User: What surface does this minibinder cover on its target, a DUF3958 domain-containing protein from Bacillus?
Target: MLKYKHDEEQRQYLQGKIDKLRRENELGSTLESQFMANEWTIKQYEMMMNEKKASDDYVSVELTDEERQRHDKREKAAEELHRIQCIKSYIYHLKQEMERQEYMLNKAEADMHENGLGHFLR
Starting binder: MKKPTYKELKLRLEVLRIQLEFAEKVLRGEVPDWKEDFKNLQALYEKSVARAKEILKEREKENA

Modelled complex:
């Protein structure tokens, strides 16, 4: 009772992670970039869980140390991917906001020049 | 809802520039303790606002 039993514990653990991220996304204060990163990470965890649903009729045996290490490596990789995707989503959001603010600033400068107020732009 | 003033637009833009520079450095692996700064995005934003105000104040002195 090795791989199948440990895979069920992993599934329960992944579901716990999913539930936590969904609770974060229900908060009204959650940033859009964080919301999007959480949605992406939930999708990754669901894909990992669906791989484990492909049934194997193995007799459950306790995981060897090597099997446990591979499982822990995969879990760490998913956590690092989540953090990397959060950073990438944050960068994307920041670039979008910068484009909007640059547009508004350029428009304000143009309006000031039209009204003879260009000397305040220094 | 209030329209932002020209000064508020400049501040917002500078805050975004600071945050973008930091986030890009973190992605490139140039910030060793980045995880502490990203634990609380609100605190990161407040630091960026304070820094942006300092930068804009220094620019005003240089232009005087």

Advisor: It covers a largely hydrophobic helical stripe, including the target's Ile87, Tyr90, Ile91, Leu94, Met98 and Leu105, mostly using its own first helix. All structures and outcomes here are computed, with no experiment to confirm them.

User: What happens with Leu20→Tyr and Leu27→Glu?

Advisor: They bring a predicted loss. In the first helix, Leu20 rests against the target's Ile91, Leu94, Lys95 and Met98, and Leu27 against its Ile87, Lys88 and Ile91. The variant cannot be placed reliably. Either extra bulk or a charge among greasy neighbours could be responsible. The start remains the working design.

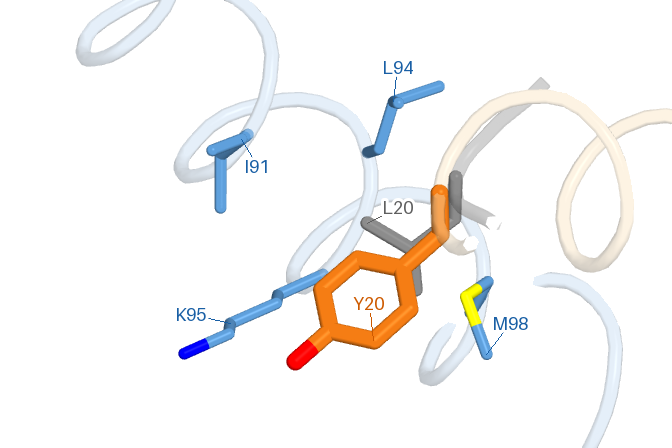
Leu20→Tyr beside target Ile91, Leu94, Lys95 and Met98, with the old side chain gray, the new one orange and target residues blue. Here and below, any dashes link polar atoms that lie close in one sampled model; some don't hold up in repeat predictions, and the text doesn't count them.

User: And Leu41→Phe, in the second helix?

Advisor: This design is predicted to bind better. Leucine only grazes the target's Gln34, whereas phenylalanine meets its Tyr90, plausibly a favorable pairing of aromatic rings. Binder Gln42 also gains a hydrogen bond to target Gln34. Phe41 joins the working design.

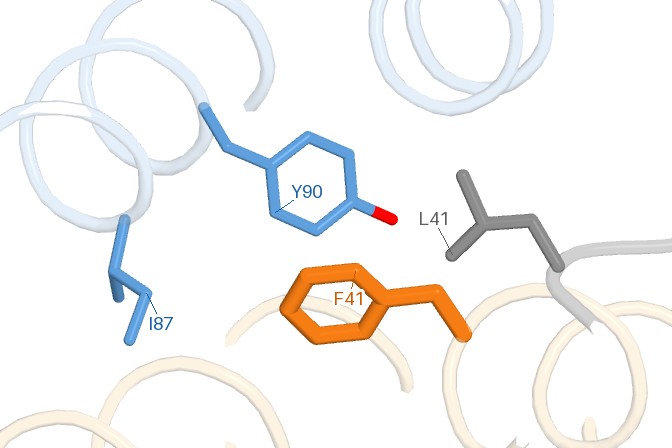
Leu41→Phe near target Ile87 and Tyr90, with the old binder laid onto the new pose.

User: How about Leu16→Trp with Asp37→Asn?

Advisor: The result is a large predicted loss, and both are dropped. Leu16 sits against the target's Glu97, Met98 and Gln101, while the binder's loop residue Asp37 has no lasting contact. No dependable pose emerges. Tryptophan may crowd the site, though the pair leaves that unproven.

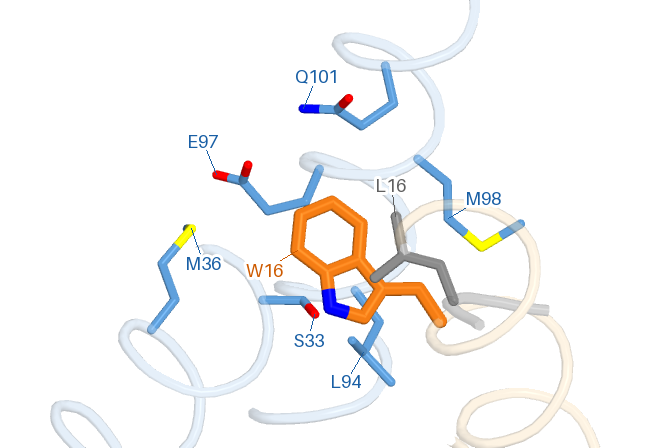
Leu16→Trp among target Leu94, Glu97, Met98 and Gln101.

User: What does Glu24→Asp do in the binder's first helix?

Advisor: It is predicted to bind worse, so glutamate stays. Glu24 lightly touches the target's Ile91 and Lys95; aspartate brushes only Ile91. Being one carbon shorter, it probably holds its charge too far from the lysine. Binder Arg12 and Gln42 also lose contacts.

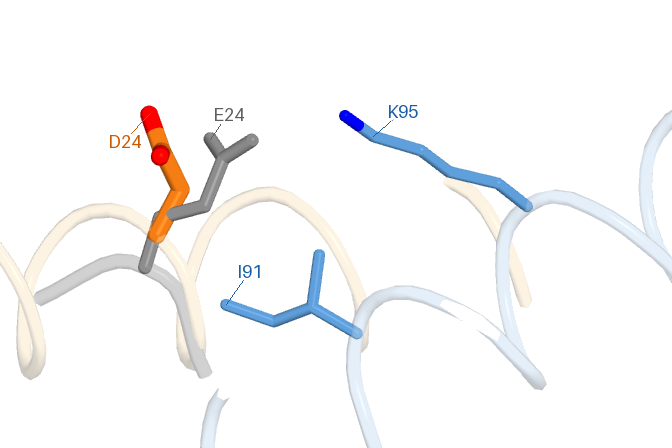
Glu24→Asp beside target Ile91 and Lys95.

User: What about Leu20→Gln?

Advisor: A large predicted loss follows, and leucine is retained. Its contacts with the target's Ile91, Leu94 and Lys95 give way to an uncertain pose. Glutamine is similar in size but polar, which suggests that this spot needs a hydrophobic side chain.

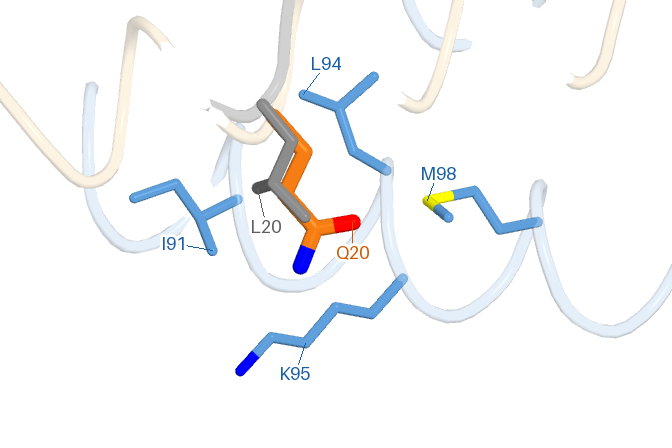
Leu20→Gln beside target Ile91, Leu94, Lys95 and Met98.

User: And Leu9→Ile together with Gln19→Gly?

Advisor: The pair is predicted to bind worse and is set aside. Ile9 keeps leucine's contacts with the target's Met104 and Leu105 and adds Gln101. Gly19 gives up a hydrogen bond to target Ser33 and most of the contact with Leu94, and the binder shifts. Glycine may also loosen the helix, but the two effects cannot be separated.

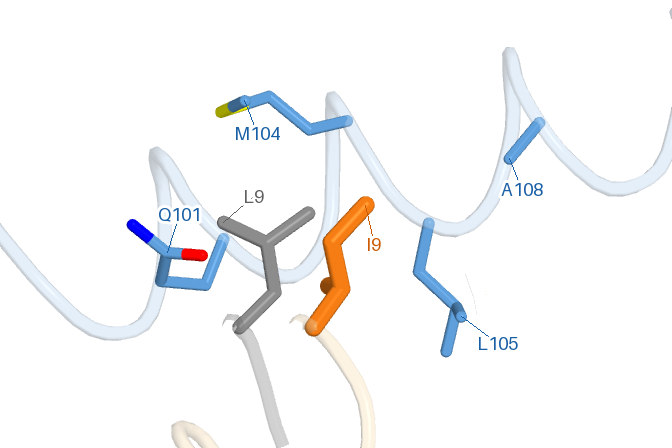
Leu9→Ile near target Gln101, Met104 and Leu105.

User: How does Leu16→Glu fare?

Advisor: It is predicted to bind much worse, with no trustworthy pose, so Leu16 stays. Replacing leucine here would put a negative charge against the target's Met98 and beside its Glu97, likely trading hydrophobic contact for repulsion.

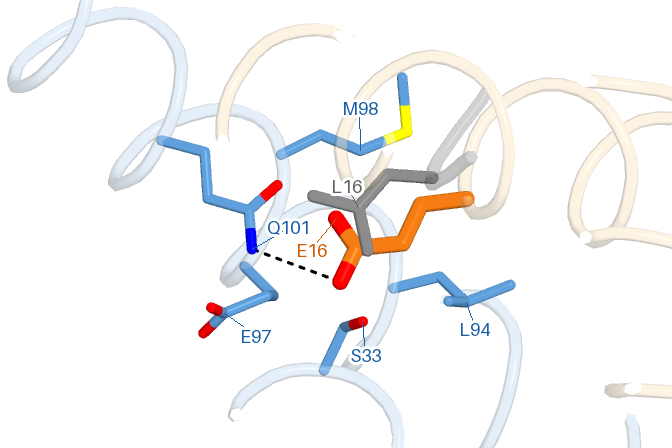
Leu16→Glu near target Glu97, Met98 and Gln101.

User: What about Lys10→Leu with Gln42→Met?

Advisor: That is a large predicted loss, and neither is kept. Lys10 leans on the target's Leu105, and Gln42 hydrogen-bonds to its Gln34 and Asn38. Methionine cannot replace those amide bonds, but with the variant's placement unresolved, either substitution could be the cause.

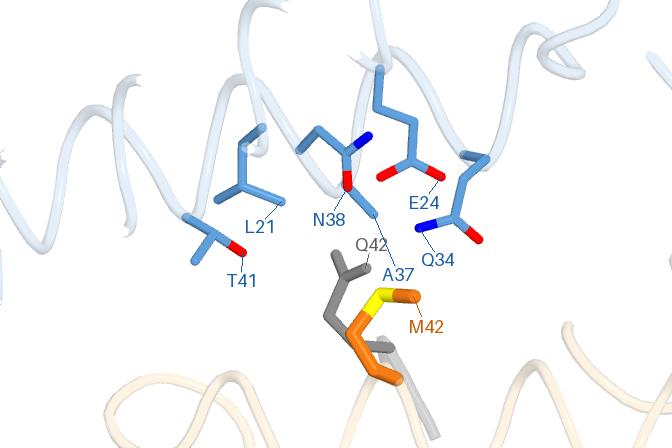
Gln42→Met near target Gln34 and Asn38, with the variant laid onto the earlier pose.

User: And Leu16→Phe with Asn63→Ser?

Advisor: Predicted binding is far worse, leaving the working design unchanged. Before, Leu16 contacts the target's Glu97, Met98 and Gln101, and Asn63, near the binder's end, hydrogen-bonds to the backbone of target Arg122. Afterwards no pose is convincing. Like tryptophan, phenylalanine may be too bulky, although neither is tested alone.

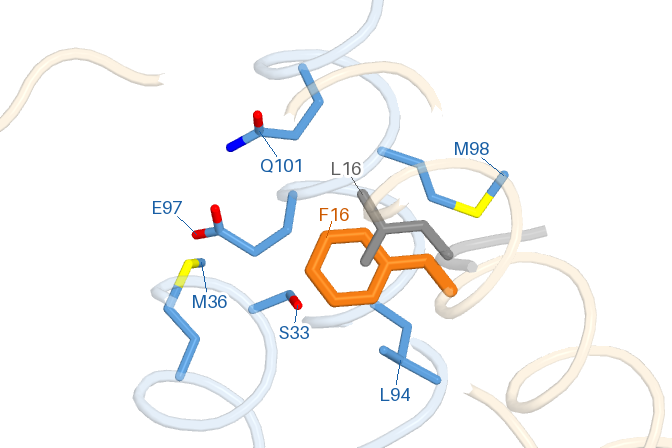
Leu16→Phe among target Leu94, Glu97, Met98 and Gln101.

User: What comes of Ala23→Leu and Glu46→His?

Advisor: They give a predicted gain, and both enter the working design. In the first helix, Ala23 touches the target's Tyr90 and Ile91; leucine also reaches Ile87, plausibly filling spare hydrophobic space. Binder Arg12 gains a hydrogen bond to target Gln101. Position 46 makes no consistent contact either way, so Leu23 is the likelier contributor, though it is not isolated.

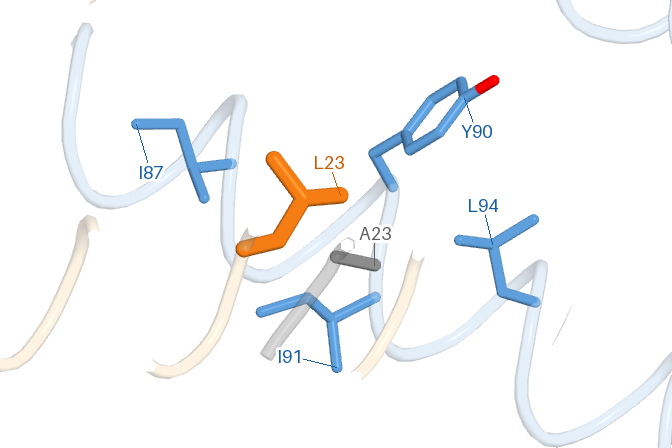
Ala23→Leu beside target Ile87, Tyr90 and Ile91.

User: How about Leu9→Val and Phe38→Trp?

Advisor: Together they cause a large predicted loss and are discarded. Val9 keeps the target's Met104 and Leu105 and adds Gln101, while Trp38, in the binder's loop, reaches target Cys86 and Ile87 where phenylalanine has no stable contact. However, the binder moves: its Tyr6 loses target Met112 and its Leu20 loses Met98. The new contacts may come at the expense of the overall fit.

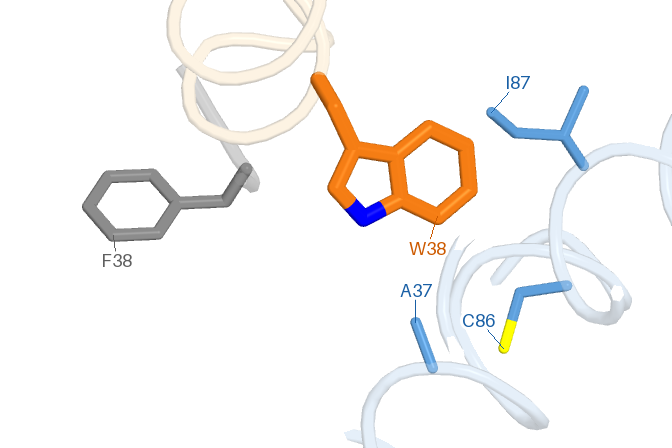
Phe38→Trp near target Cys86 and Ile87, with the old binder laid onto the new pose.

User: And Asp37→Glu with Asn63→Met?

Advisor: This design is predicted to bind worse, so neither carries forward. Binder position 37 still lacks a steady partner, and Met63 lies against target Arg122, which asparagine only skims. Elsewhere, binder Lys35 approaches the similarly charged target Arg83, and binder Arg12 loses its hydrogen bond to target Gln101. The local contacts do not explain the result.

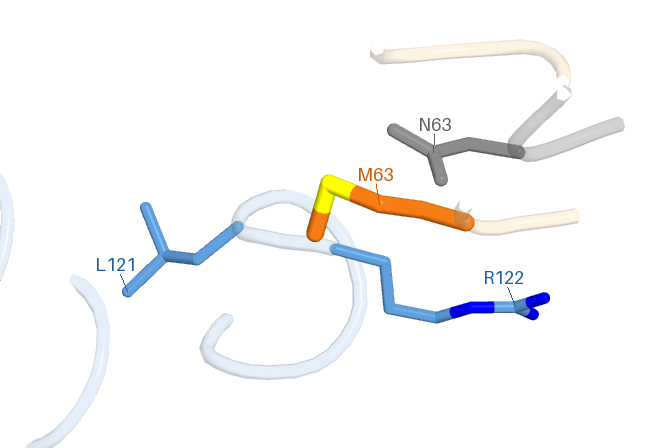
Asn63→Met beside target Leu121 and Arg122.

User: What about Leu23→Ala with the binder's Tyr45→Asn?

Advisor: The predicted loss is large, and both originals stay. Alanine no longer reaches the target's Ile87, asparagine loses tyrosine's contact with target Gln34, and the pose shifts. Shrinking side chains on both helices probably removes two supports at once.

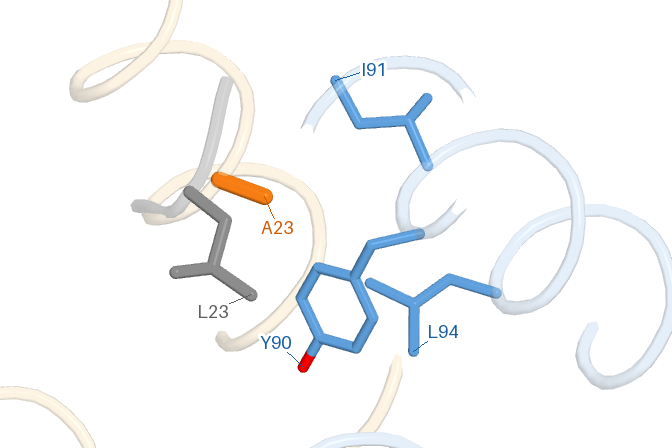
Leu23→Ala near target Tyr90 and Ile91, with the old binder laid onto the new pose.

User: And Tyr6→Val with Phe41→Met?

Advisor: Here there is a predicted loss, so the working design stands. Val6 keeps the target's Leu105, Glu109, Met112 and Leu121 and adds Ala108, but lacks tyrosine's hydrogen bond to Glu109. Met41 retains target Tyr90 while losing Cys86, and the binder shifts. Either aromatic ring may matter.

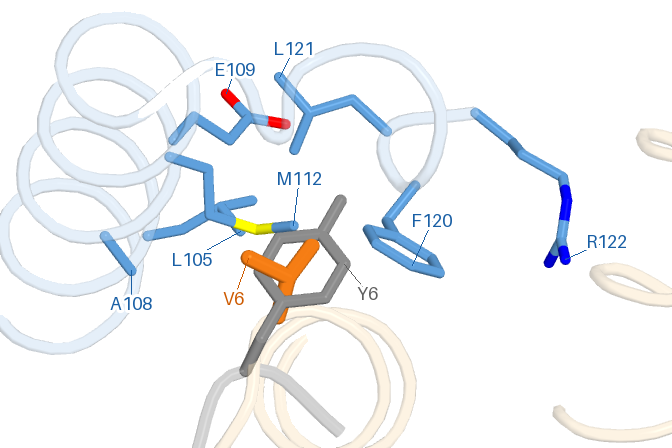
Tyr6→Val among target Leu105, Glu109, Met112 and Leu121.

User: What happens with Leu16→Glu and Leu20→Val?

Advisor: The design is predicted to bind much worse and is not kept. The two leucines share the target's Leu94 and Met98, and without them the pose is undetermined. Glu16 alone already gives a large predicted loss, so this says little about valine.

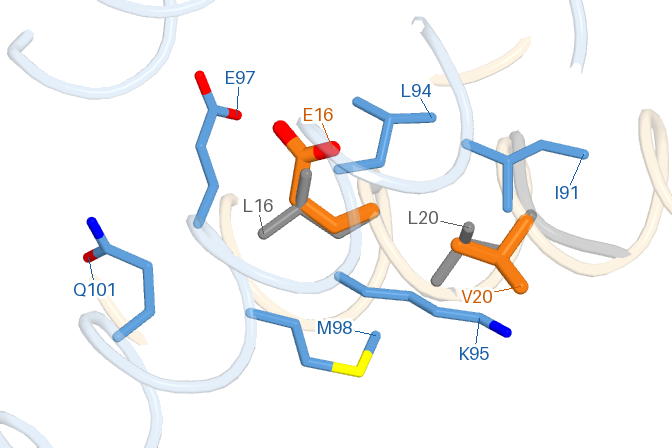
Leu16→Glu and Leu20→Val near target Ile91, Leu94, Glu97 and Met98, with the variant laid onto the earlier pose.

User: How does Leu13→Gln do?

Advisor: Predicted binding is essentially unchanged, and leucine stays. Leu13 touches the target's Met98, Gln101, Glu102 and Leu105, whereas glutamine keeps only Leu105. New contacts may compensate, including a hydrogen bond from binder Gln19 to target Tyr90. This position seems more tolerant of polarity than binder position 20.

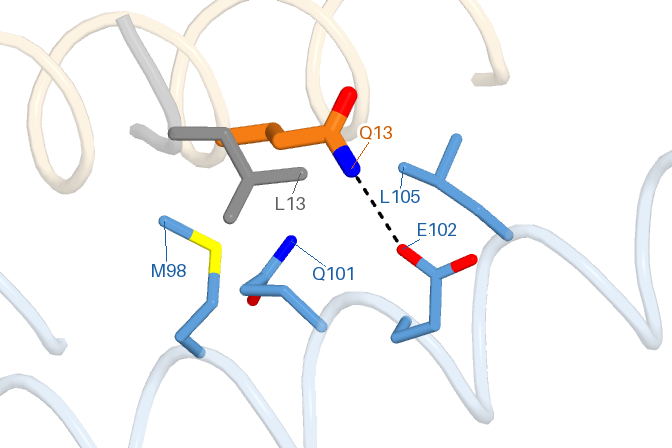
Leu13→Gln near target Met98, Gln101, Glu102 and Leu105.

User: And Arg12→Glu with Phe38→Tyr?

Advisor: They produce a large predicted gain, and both are adopted. Arg12 forms a salt bridge with the target's Glu32 and a hydrogen bond with Gln101. Glutamate keeps a bond to Gln101, touches target Leu31, and hydrogen-bonds to Ser33 and the backbone of Glu32 and Ser33. Binder Lys2 and Glu8 also meet target Leu31, and Lys2 pairs backbone to backbone with target Thr30. The carboxylate may anchor this stretch where a target loop enters a helix. Tyr38, like phenylalanine, has no regular contact, though an indirect contribution remains possible.

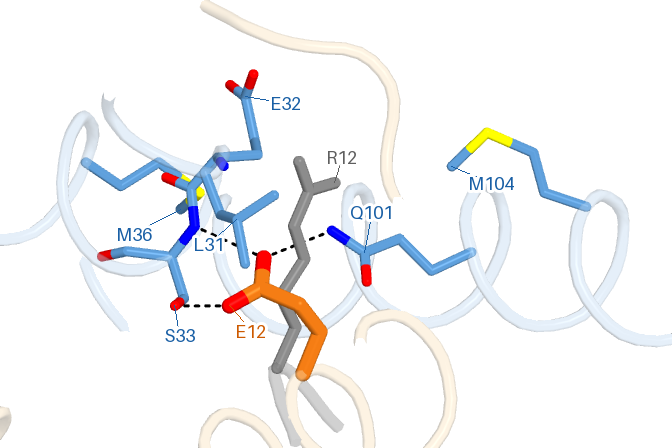
Arg12→Glu among target Leu31, Glu32, Ser33 and Gln101.

User: Which design is best overall?

Advisor: This last one, which is predicted to bind far better than the start and has a confidently modelled interface. It carries Arg12→Glu, Ala23→Leu, Phe38→Tyr, Leu41→Phe and Glu46→His.
Final binder: MKKPTYKELKLELEVLRIQLEFLEKVLRGEVPDWKEDYKNFQALYHKSVARAKEILKEREKENA

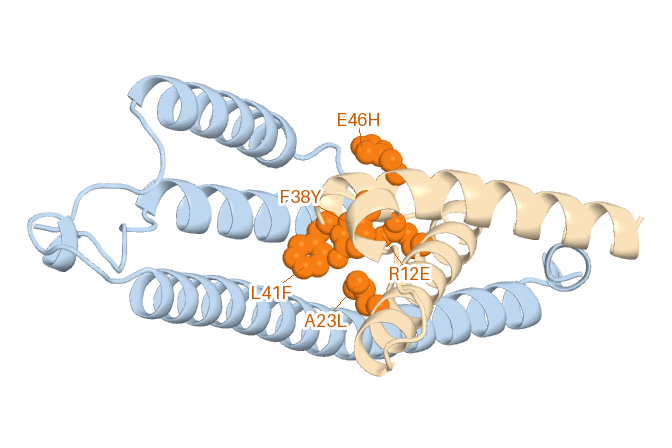
The final complex, with the target pale blue, the binder pale orange and the side chains that differ from the start as orange spheres.

User: So what does this target want from a binder?

Advisor: The predictions favor medium-sized aliphatic side chains along the first helix: leucines at binder positions 16, 20, 23 and 27, covering the target's stripe from Ile87 to Met98. Phenylalanine at binder position 41 suits target Tyr90, with direct support from a single substitution.

Around that core, they favor well-placed polar groups: binder Glu12 by target Ser33 and Gln101, and binder Glu24, long enough to reach target Lys95. Binder Tyr6, Gln19, Gln42 and Tyr45 also look worth keeping, though each is changed only in a pair. Binder position 13 tolerates glutamine.

The clearest things to avoid in the binder are a negative charge at 16, glutamine at 20 and a shorter acid at 24. On evidence from paired substitutions, the predictions also disfavor aromatic rings at 16 or 20, and added contacts that come with a displaced first helix.